Side-chain changes in a minibinder against a Ferrimonas antitoxin domain

The target is an antitoxin Xre/MbcA/ParS-like toxin-binding domain-containing protein from Ferrimonas marina, possibly just one domain of it. Its site combines helices and loops, offering hydrophobic side chains alongside polar groups and exposed backbone.

Target sequence: MGMAQQQAAVGVLERWGLPPAKAAEVSQGVAEGALGREQRAALILQIDSHLADLFENPDNRFGFMAMPNHNPFFEGRSPLSVISSGLDEDLEGVARRIATLAGQGSGLW

Starting binder, 88 residues: DEEEKELEDLLHALNKVVEPVKESDGVKEPPEELMQYFIQLIIIIRKLERMRREGGFSEEDKERIDRAIEIIREFRRILEKRMDKHWQ

In silico complex, binder last:
């Protein structure tokens, strides 16, 4: 099962700046979401992996997630604030944009 | 011709990012501005890499693309180092 993976994803959210209780909530997502906890954890870890490809310094990886982003999808919100909704589409949207920057997807920036 | 126009547009966009970075002292810039420039450079390099791989460019234009990629890699590192100072 993905217990270790789920714990790792919560840890990533905390390092991006979420309090522990909020990180646990965001990792699980909202009750009516279609993604399971395992899928959400995989997306969070995927984002972290792509950030590592983009930034040599971990502080810049966490800064990217925490800073306001003025590109169209983010509209001045930080990537972390977007995924904090717990909605699947928000997590998937952030994951897709970061994957595109890392060279893994089609550009929707 | 369409490919050449796209290349010229990307090189122009690259200069628009590089000029303010060259003229500024990174200590005075907000980290959000530095991050925005970094993101723009990454978008440009992904497009240049695709064009280098898939386009029908002359050897002269391939050299221009390769040199632009080198410049982006240099300025990407400069911007990352400037952002590092803000996390202190």

The binder's second helix lies against target Phe55, Phe64, Met67, Leu101 and Trp109, while its third helix hydrogen-bonds to target Asn57 and Asn60. Structures and binding effects alike are computed, not measured, with a model's interface score judging each mutant. Every mutation is in the binder, and each mutant is built on and compared with the working design, the best so far.

We begin with Met35Leu, in the second helix, where methionine packs against target Phe55, Phe64 and Met67. The mutant is predicted to bind worse. Leucine keeps the latter two but loses Phe55, and binder Arg46 loses its hydrogen bond to the target backbone. A shorter, branched chain probably spans this patch less well.

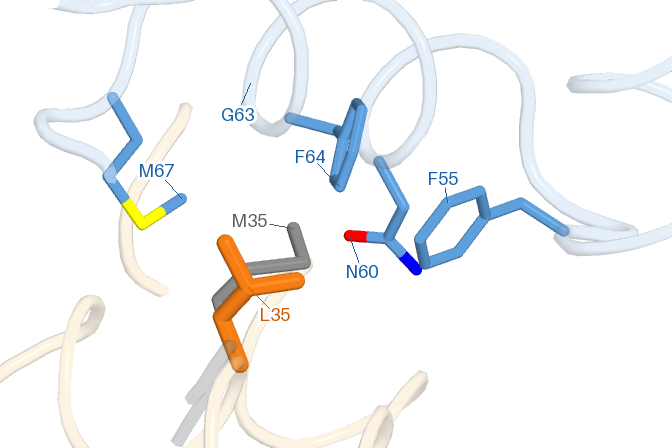
Met35Leu beside target Phe55, Phe64 and Met67, with the old side chain gray, the new one orange and target residues blue. Only one of the repeated predictions is pictured each time, with dashes for its possible hydrogen bonds; the description keeps to bonds found in a majority of the models.

Pro31Ala replaces a second-helix proline that rests on target Met67. This is predicted to strengthen binding, and Ala31 enters the working design. Alanine hardly reaches Met67, but neighboring Glu32 gains contact with target Pro68. Removing the rigid ring may let this end of the helix settle differently.

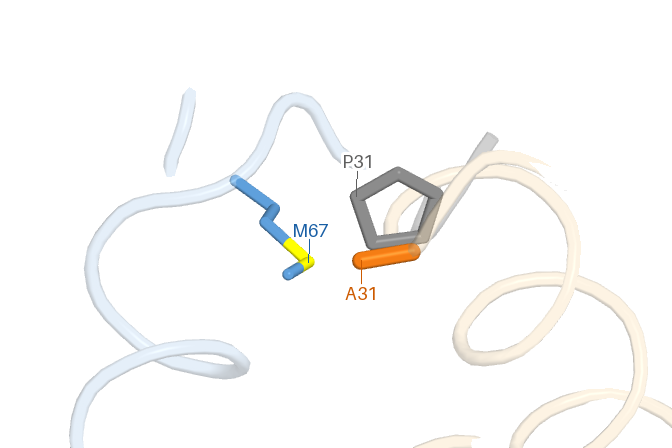
Pro31Ala beside target Met67.

Glu32Asp shortens that neighbor, which packs against target Met67 and Pro68. The mutant is predicted to bind far more weakly. Aspartate retains the charge and the Met67 contact but misses Pro68, suggesting that length matters here.

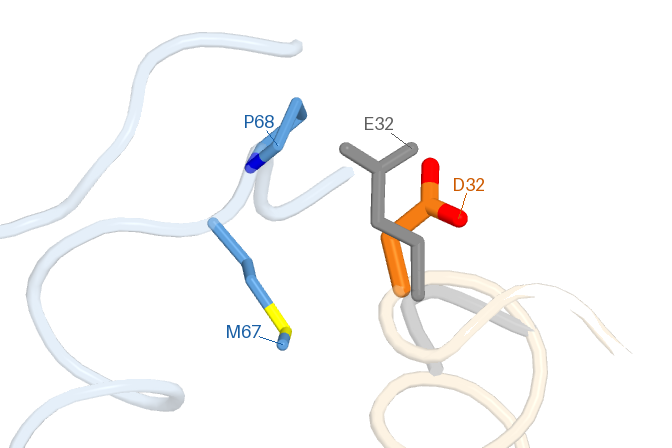
Glu32Asp with target Met67 and Pro68.

Ile42Leu+Gly55Phe changes a second-helix residue touching target Leu101 and a binder loop residue with no lasting target contact. The pair outperforms the working design in silico, and both are kept. Leu42 reaches target Leu54 as well as Leu101, and binder Arg46 now packs on Leu101 too. The binder's new Phe55 forms no stable contact. Improved hydrophobic fit is plausible, but neither mutation is tested alone.

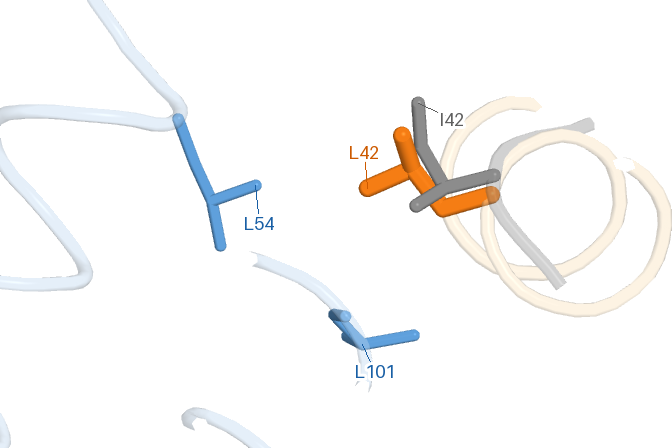
Ile42Leu with target Leu54 and Leu101.

Met83His alters a third-helix residue that only grazes target Phe55 and Asn60. The mutant is far inferior by the score. The model cannot place it confidently on the target, and methionine's light contacts do not explain so large an effect.

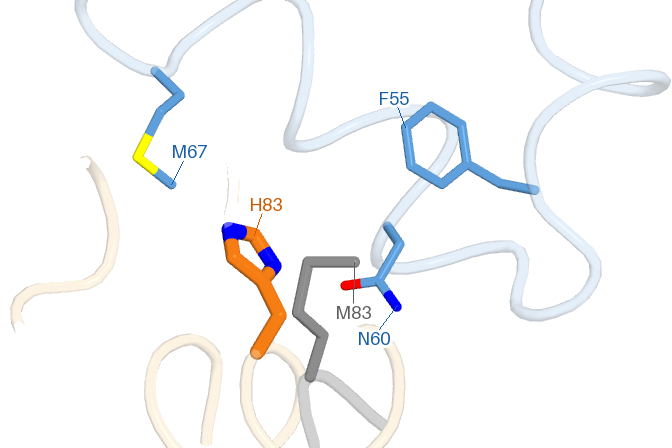
Met83His near target Phe55, Asn60 and Met67.

Ile43Val trims a second-helix side chain lying against target Trp109. It is predicted to weaken binding. Valine still touches the indole ring, but with one carbon fewer it probably fills the space less completely.

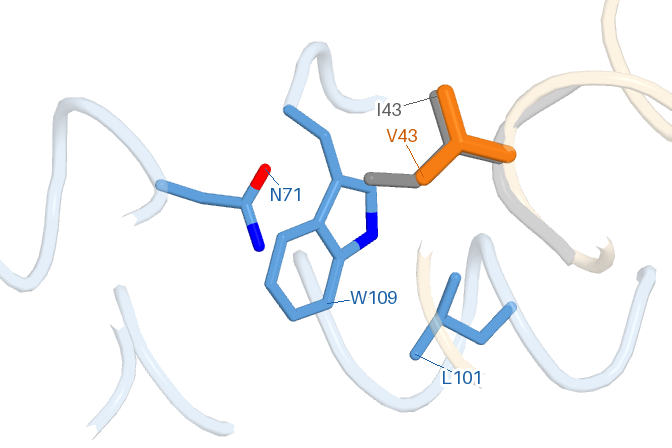
Ile43Val with target Asn71, Leu101 and Trp109.

Ile43Val+Trp87Tyr combines that trim at target Trp109 with a third-helix change. Trp87 covers target Asp59, Phe62, Gly63 and Met67 and hydrogen-bonds to Asn60. This mutant is predicted to bind much worse. Tyrosine bonds to Asn60 and the Asp59 backbone but gives up the other three partners. Since Val43 alone costs less, the smaller ring seems to add a penalty in this setting.

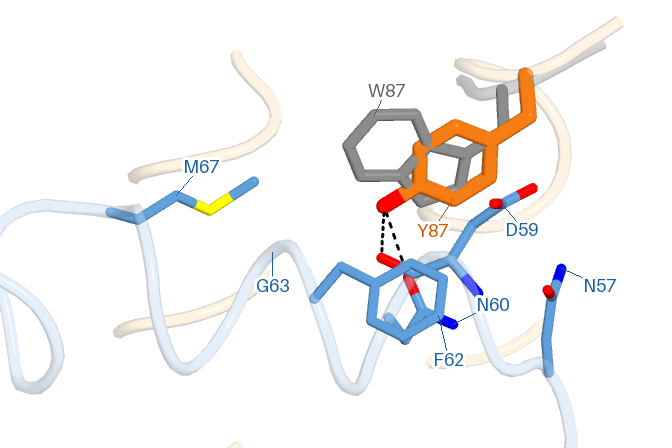
Trp87Tyr among target Asp59, Asn60, Phe62, Gly63 and Met67.

Gln40Asn+Ile43Val pairs the same trim with shortening a second-helix glutamine that brushes target Asn71. Predicted binding is about unchanged, and the working design stands. Val43 still meets target Trp109, Asn40 hydrogen-bonds to Asn71, and binder Gln36 gains bonds to Asn71 and the His70 backbone. This polar network apparently offsets the cost of valine.

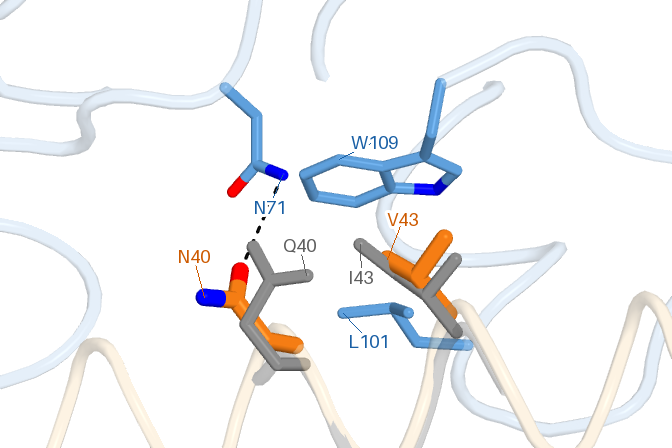
Gln40Asn and Ile43Val with target Asn71, Leu101 and Trp109.

Ile43Glu puts a charge where isoleucine meets target Trp109. The mutant underperforms badly in silico. Glutamate bonds to target Asn71 instead, while Trp109 loses binder Ile39 and contacts Phe38, Leu41 and Leu42. One hydrogen bond probably cannot repay the disturbed hydrophobic packing.

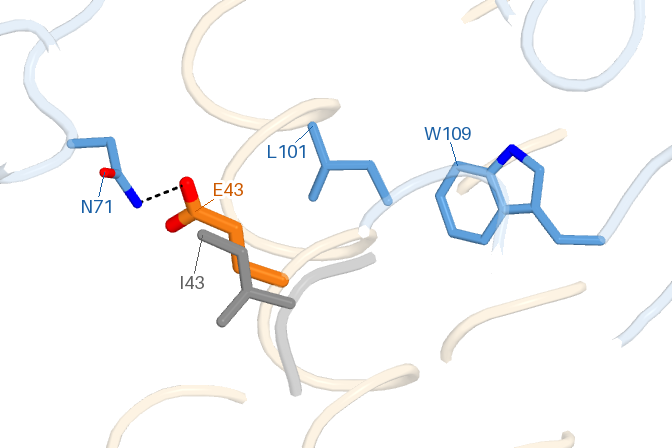
Ile43Glu with target Asn71, Leu101 and Trp109.

Next comes Met35Ile+Phe38Leu+Arg50Asn+Glu80Leu. Met35 touches target Phe55, Gly63, Phe64 and Met67, and Phe38 also meets Phe55. Arg50, in the second helix, has no regular partner, and Glu80, in the third, skims target Leu54 and Asn60. The combination is predicted to weaken binding greatly. Leu38 and Leu80 contact Phe55 and Asn50 stays free, but Ile35 loses Phe55 and Gly63. That echoes Met35Leu, although the blame cannot be assigned to one mutation.

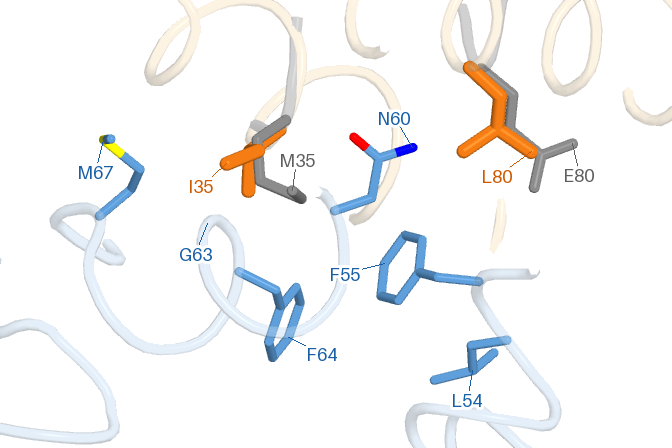
Met35Ile and Glu80Leu near target Leu54, Phe55, Phe64 and Met67.

In Gln40Asn+Arg50Tyr+Lys81Arg+Trp87Tyr, the old Gln40 brushes target Asn71, Arg50 and third-helix Lys81 lack steady partners, and Trp87 covers the patch around target Asn60. The mutant is predicted to bind more tightly, so all four mutations join the working design. The Asn40 and Gln36 hydrogen bonds reappear, Tyr50 packs on target Leu108, and Tyr87 bonds to Asn60 and the Asp59 backbone. Arg81 makes no steady contact, and Leu42 loses target Leu54. The added bonds and the new aromatic contact may outweigh the losses. Tyr87 also appeared in a much poorer mutant, so it need not be helpful in itself.

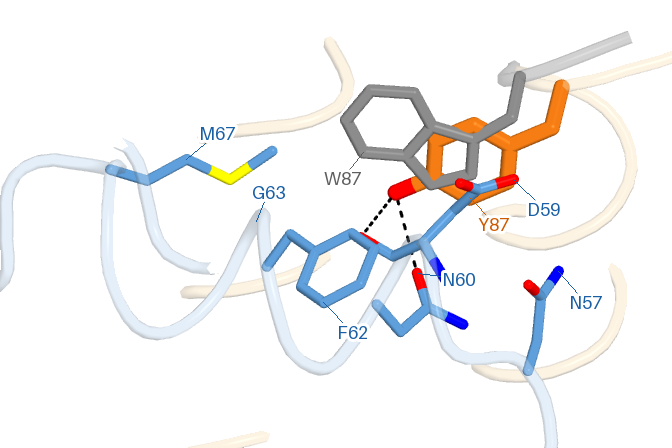
Trp87Tyr with target Asn57, Asp59, Asn60 and Met67.

Met35Phe+Asn40Val+Ile43Leu+Asp84Leu changes two packing residues and two polar ones. Met35 lies in the target's Phe55, Phe64 and Met67 patch, Ile43 touches Asn71 and Trp109, Asn40 bonds to Asn71, and third-helix Asp84 bonds to Asn57 and Asn60. By the score, the result is far inferior. Phe35 and Leu43 still find hydrophobic partners, but Val40 loses contact, Leu84 merely rests on the two asparagines, and Gln36 lets go of target His70. Lost hydrogen bonds are a likely cause, though not an isolated one.

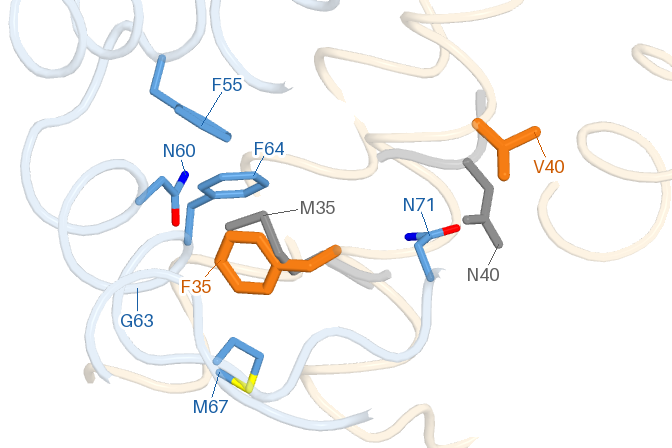
Met35Phe and Asn40Val with target Phe55, Phe64, Met67 and Asn71.

Met35Asn+Arg46Asn replaces the methionine in that hydrophobic patch and a second-helix arginine that bonds to the backbone of target Thr100 and Leu101 and lies along Gly103 and Gly107. The mutant is predicted to bind far worse. No reliable pose emerges. Asparagine is probably too polar for the first position and too short for the second.

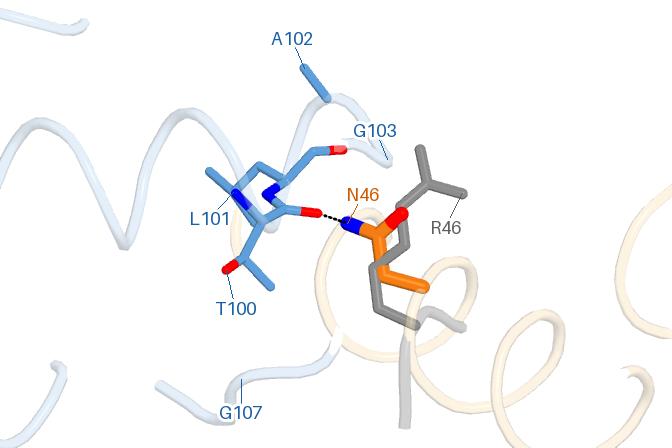
Arg46Asn near target Thr100, Leu101, Gly103 and Gly107.

Ile39Lys+Tyr87Phe alters a second-helix residue packed against target Phe64 and Leu101, and the tyrosine bonded to target Asp59 and Asn60. The pair underperforms by a wide margin in silico. Its placement is uncertain, so we can only infer that a charge among hydrophobic residues, the missing hydroxyl, or both are responsible.

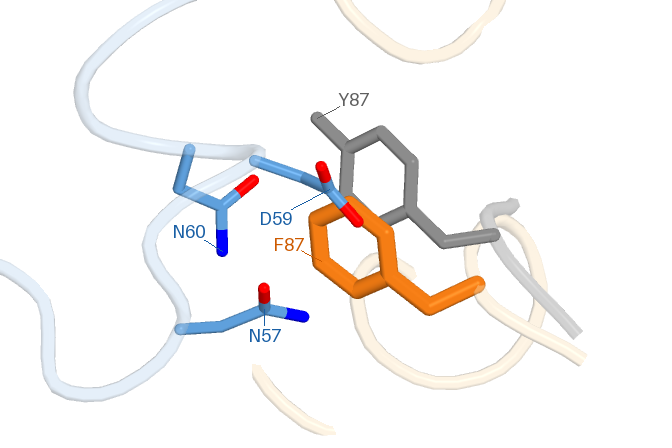
Tyr87Phe overlaid on the working design's pose, with target Asn57, Asp59 and Asn60.

Met35Val+Ile39Ala+Asp84Ser+Tyr87Lys changes two residues that share target Phe64 and two that bond to target Asn60. Binding is predicted to be much weaker. The model finds no convincing arrangement, perhaps because hydrophobic bulk and polar pairing are disrupted together.

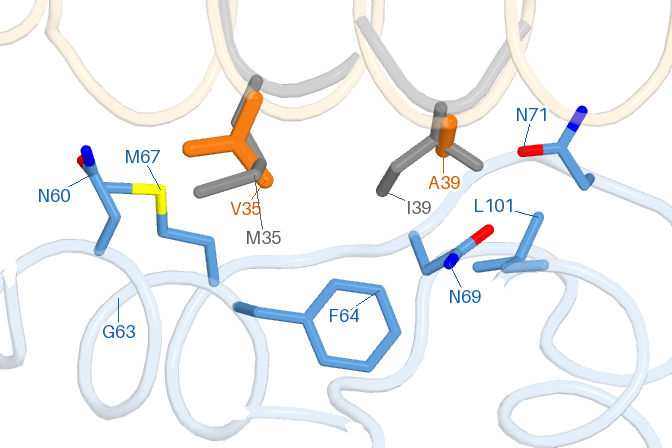
Met35Val and Ile39Ala overlaid on the working design's pose, with target Phe64, Met67 and Leu101.

Arg76Gln replaces a third-helix arginine that only just reaches target Leu54. The mutant is predicted to bind worse. Glutamine has no consistent target contact. Length or charge may matter, but so faint a contact explains little.

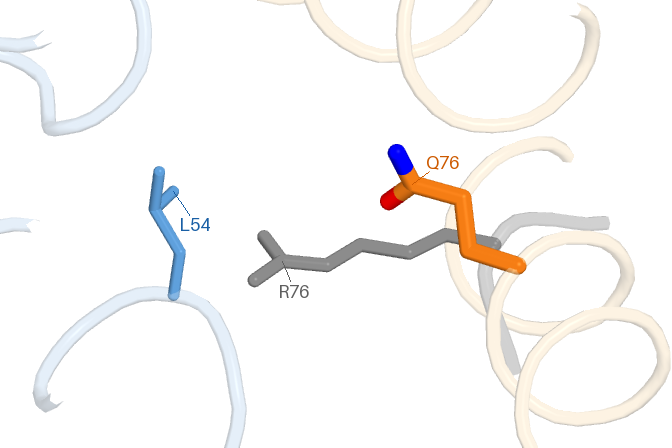
Arg76Gln near target Leu54.

Leu42Phe+Ile43Leu+Arg46Glu+Tyr50Glu reworks the second helix. Leu42 meets target Leu101, Ile43 meets Asn71 and Trp109, Arg46 bonds to the Thr100 and Leu101 backbone, and Tyr50 lies on Leu108. The set is predicted to weaken binding severely. It yields no trustworthy pose. Glutamate cannot donate hydrogen bonds to backbone carbonyls as arginine can, which may be one of several causes.

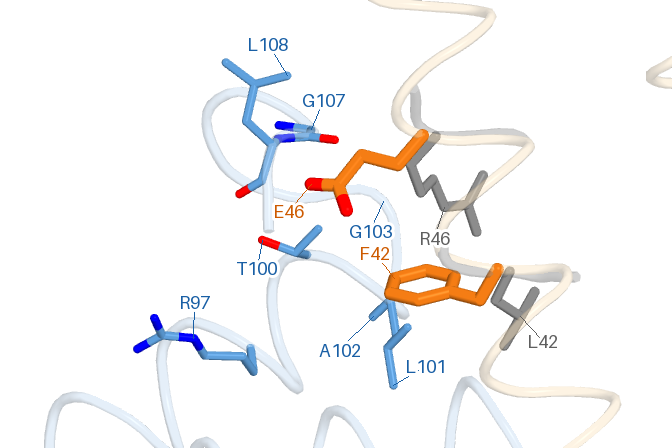
Arg46Glu and Leu42Phe overlaid on the working design's pose, with target Thr100, Leu101, Gly103 and Leu108.

The best design overall is therefore Pro31Ala+Gln40Asn+Ile42Leu+Arg50Tyr+Gly55Phe+Lys81Arg+Trp87Tyr. It has a confidently modelled interface and is predicted to bind far better than the starting binder.

Final sequence: DEEEKELEDLLHALNKVVEPVKESDGVKEPAEELMQYFINLLIIIRKLEYMRREFGFSEEDKERIDRAIEIIREFRRILERRMDKHYQ

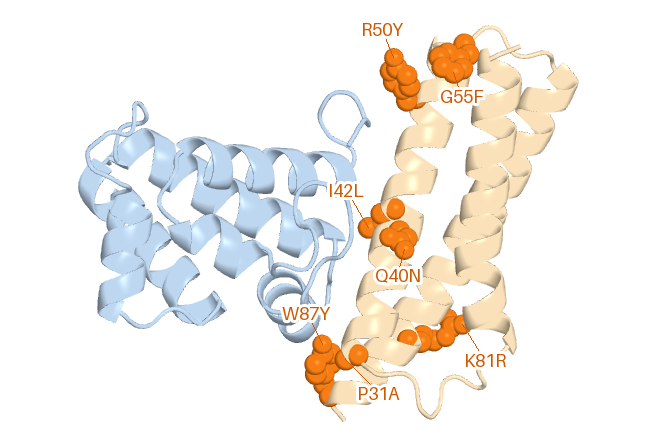
The final complex, with the target pale blue, the binder pale orange and side chains that differ from the start as orange spheres.

Against this target, the predictions favor a hydrophobic second-helix face. Binder Met35, Phe38, Ile39 and Leu42 together cover target Phe55, Phe64, Met67 and Leu101, with Ile43 against Trp109 and Tyr50 on Leu108. Single mutations support flexible methionine at 35, full-sized isoleucine at 43, glutamate over aspartate at 32 and alanine over proline at 31. They also favor keeping Arg76 and Met83, for less clear reasons.

Around this face, the predictions favor hydrogen-bonding side chains, though the evidence comes mostly from combined mutations. Binder Gln36 and Asn40 pair with target Asn71, Arg46 reaches the Thr100 and Leu101 backbone, Asp84 pairs with Asn57 and Asn60, and Tyr87 bonds to Asp59 and Asn60. The changes to avoid, by these predictions, are shrinking the hydrophobic side chains, putting charges among them, and trading the surrounding hydrogen bonds for nonpolar contact.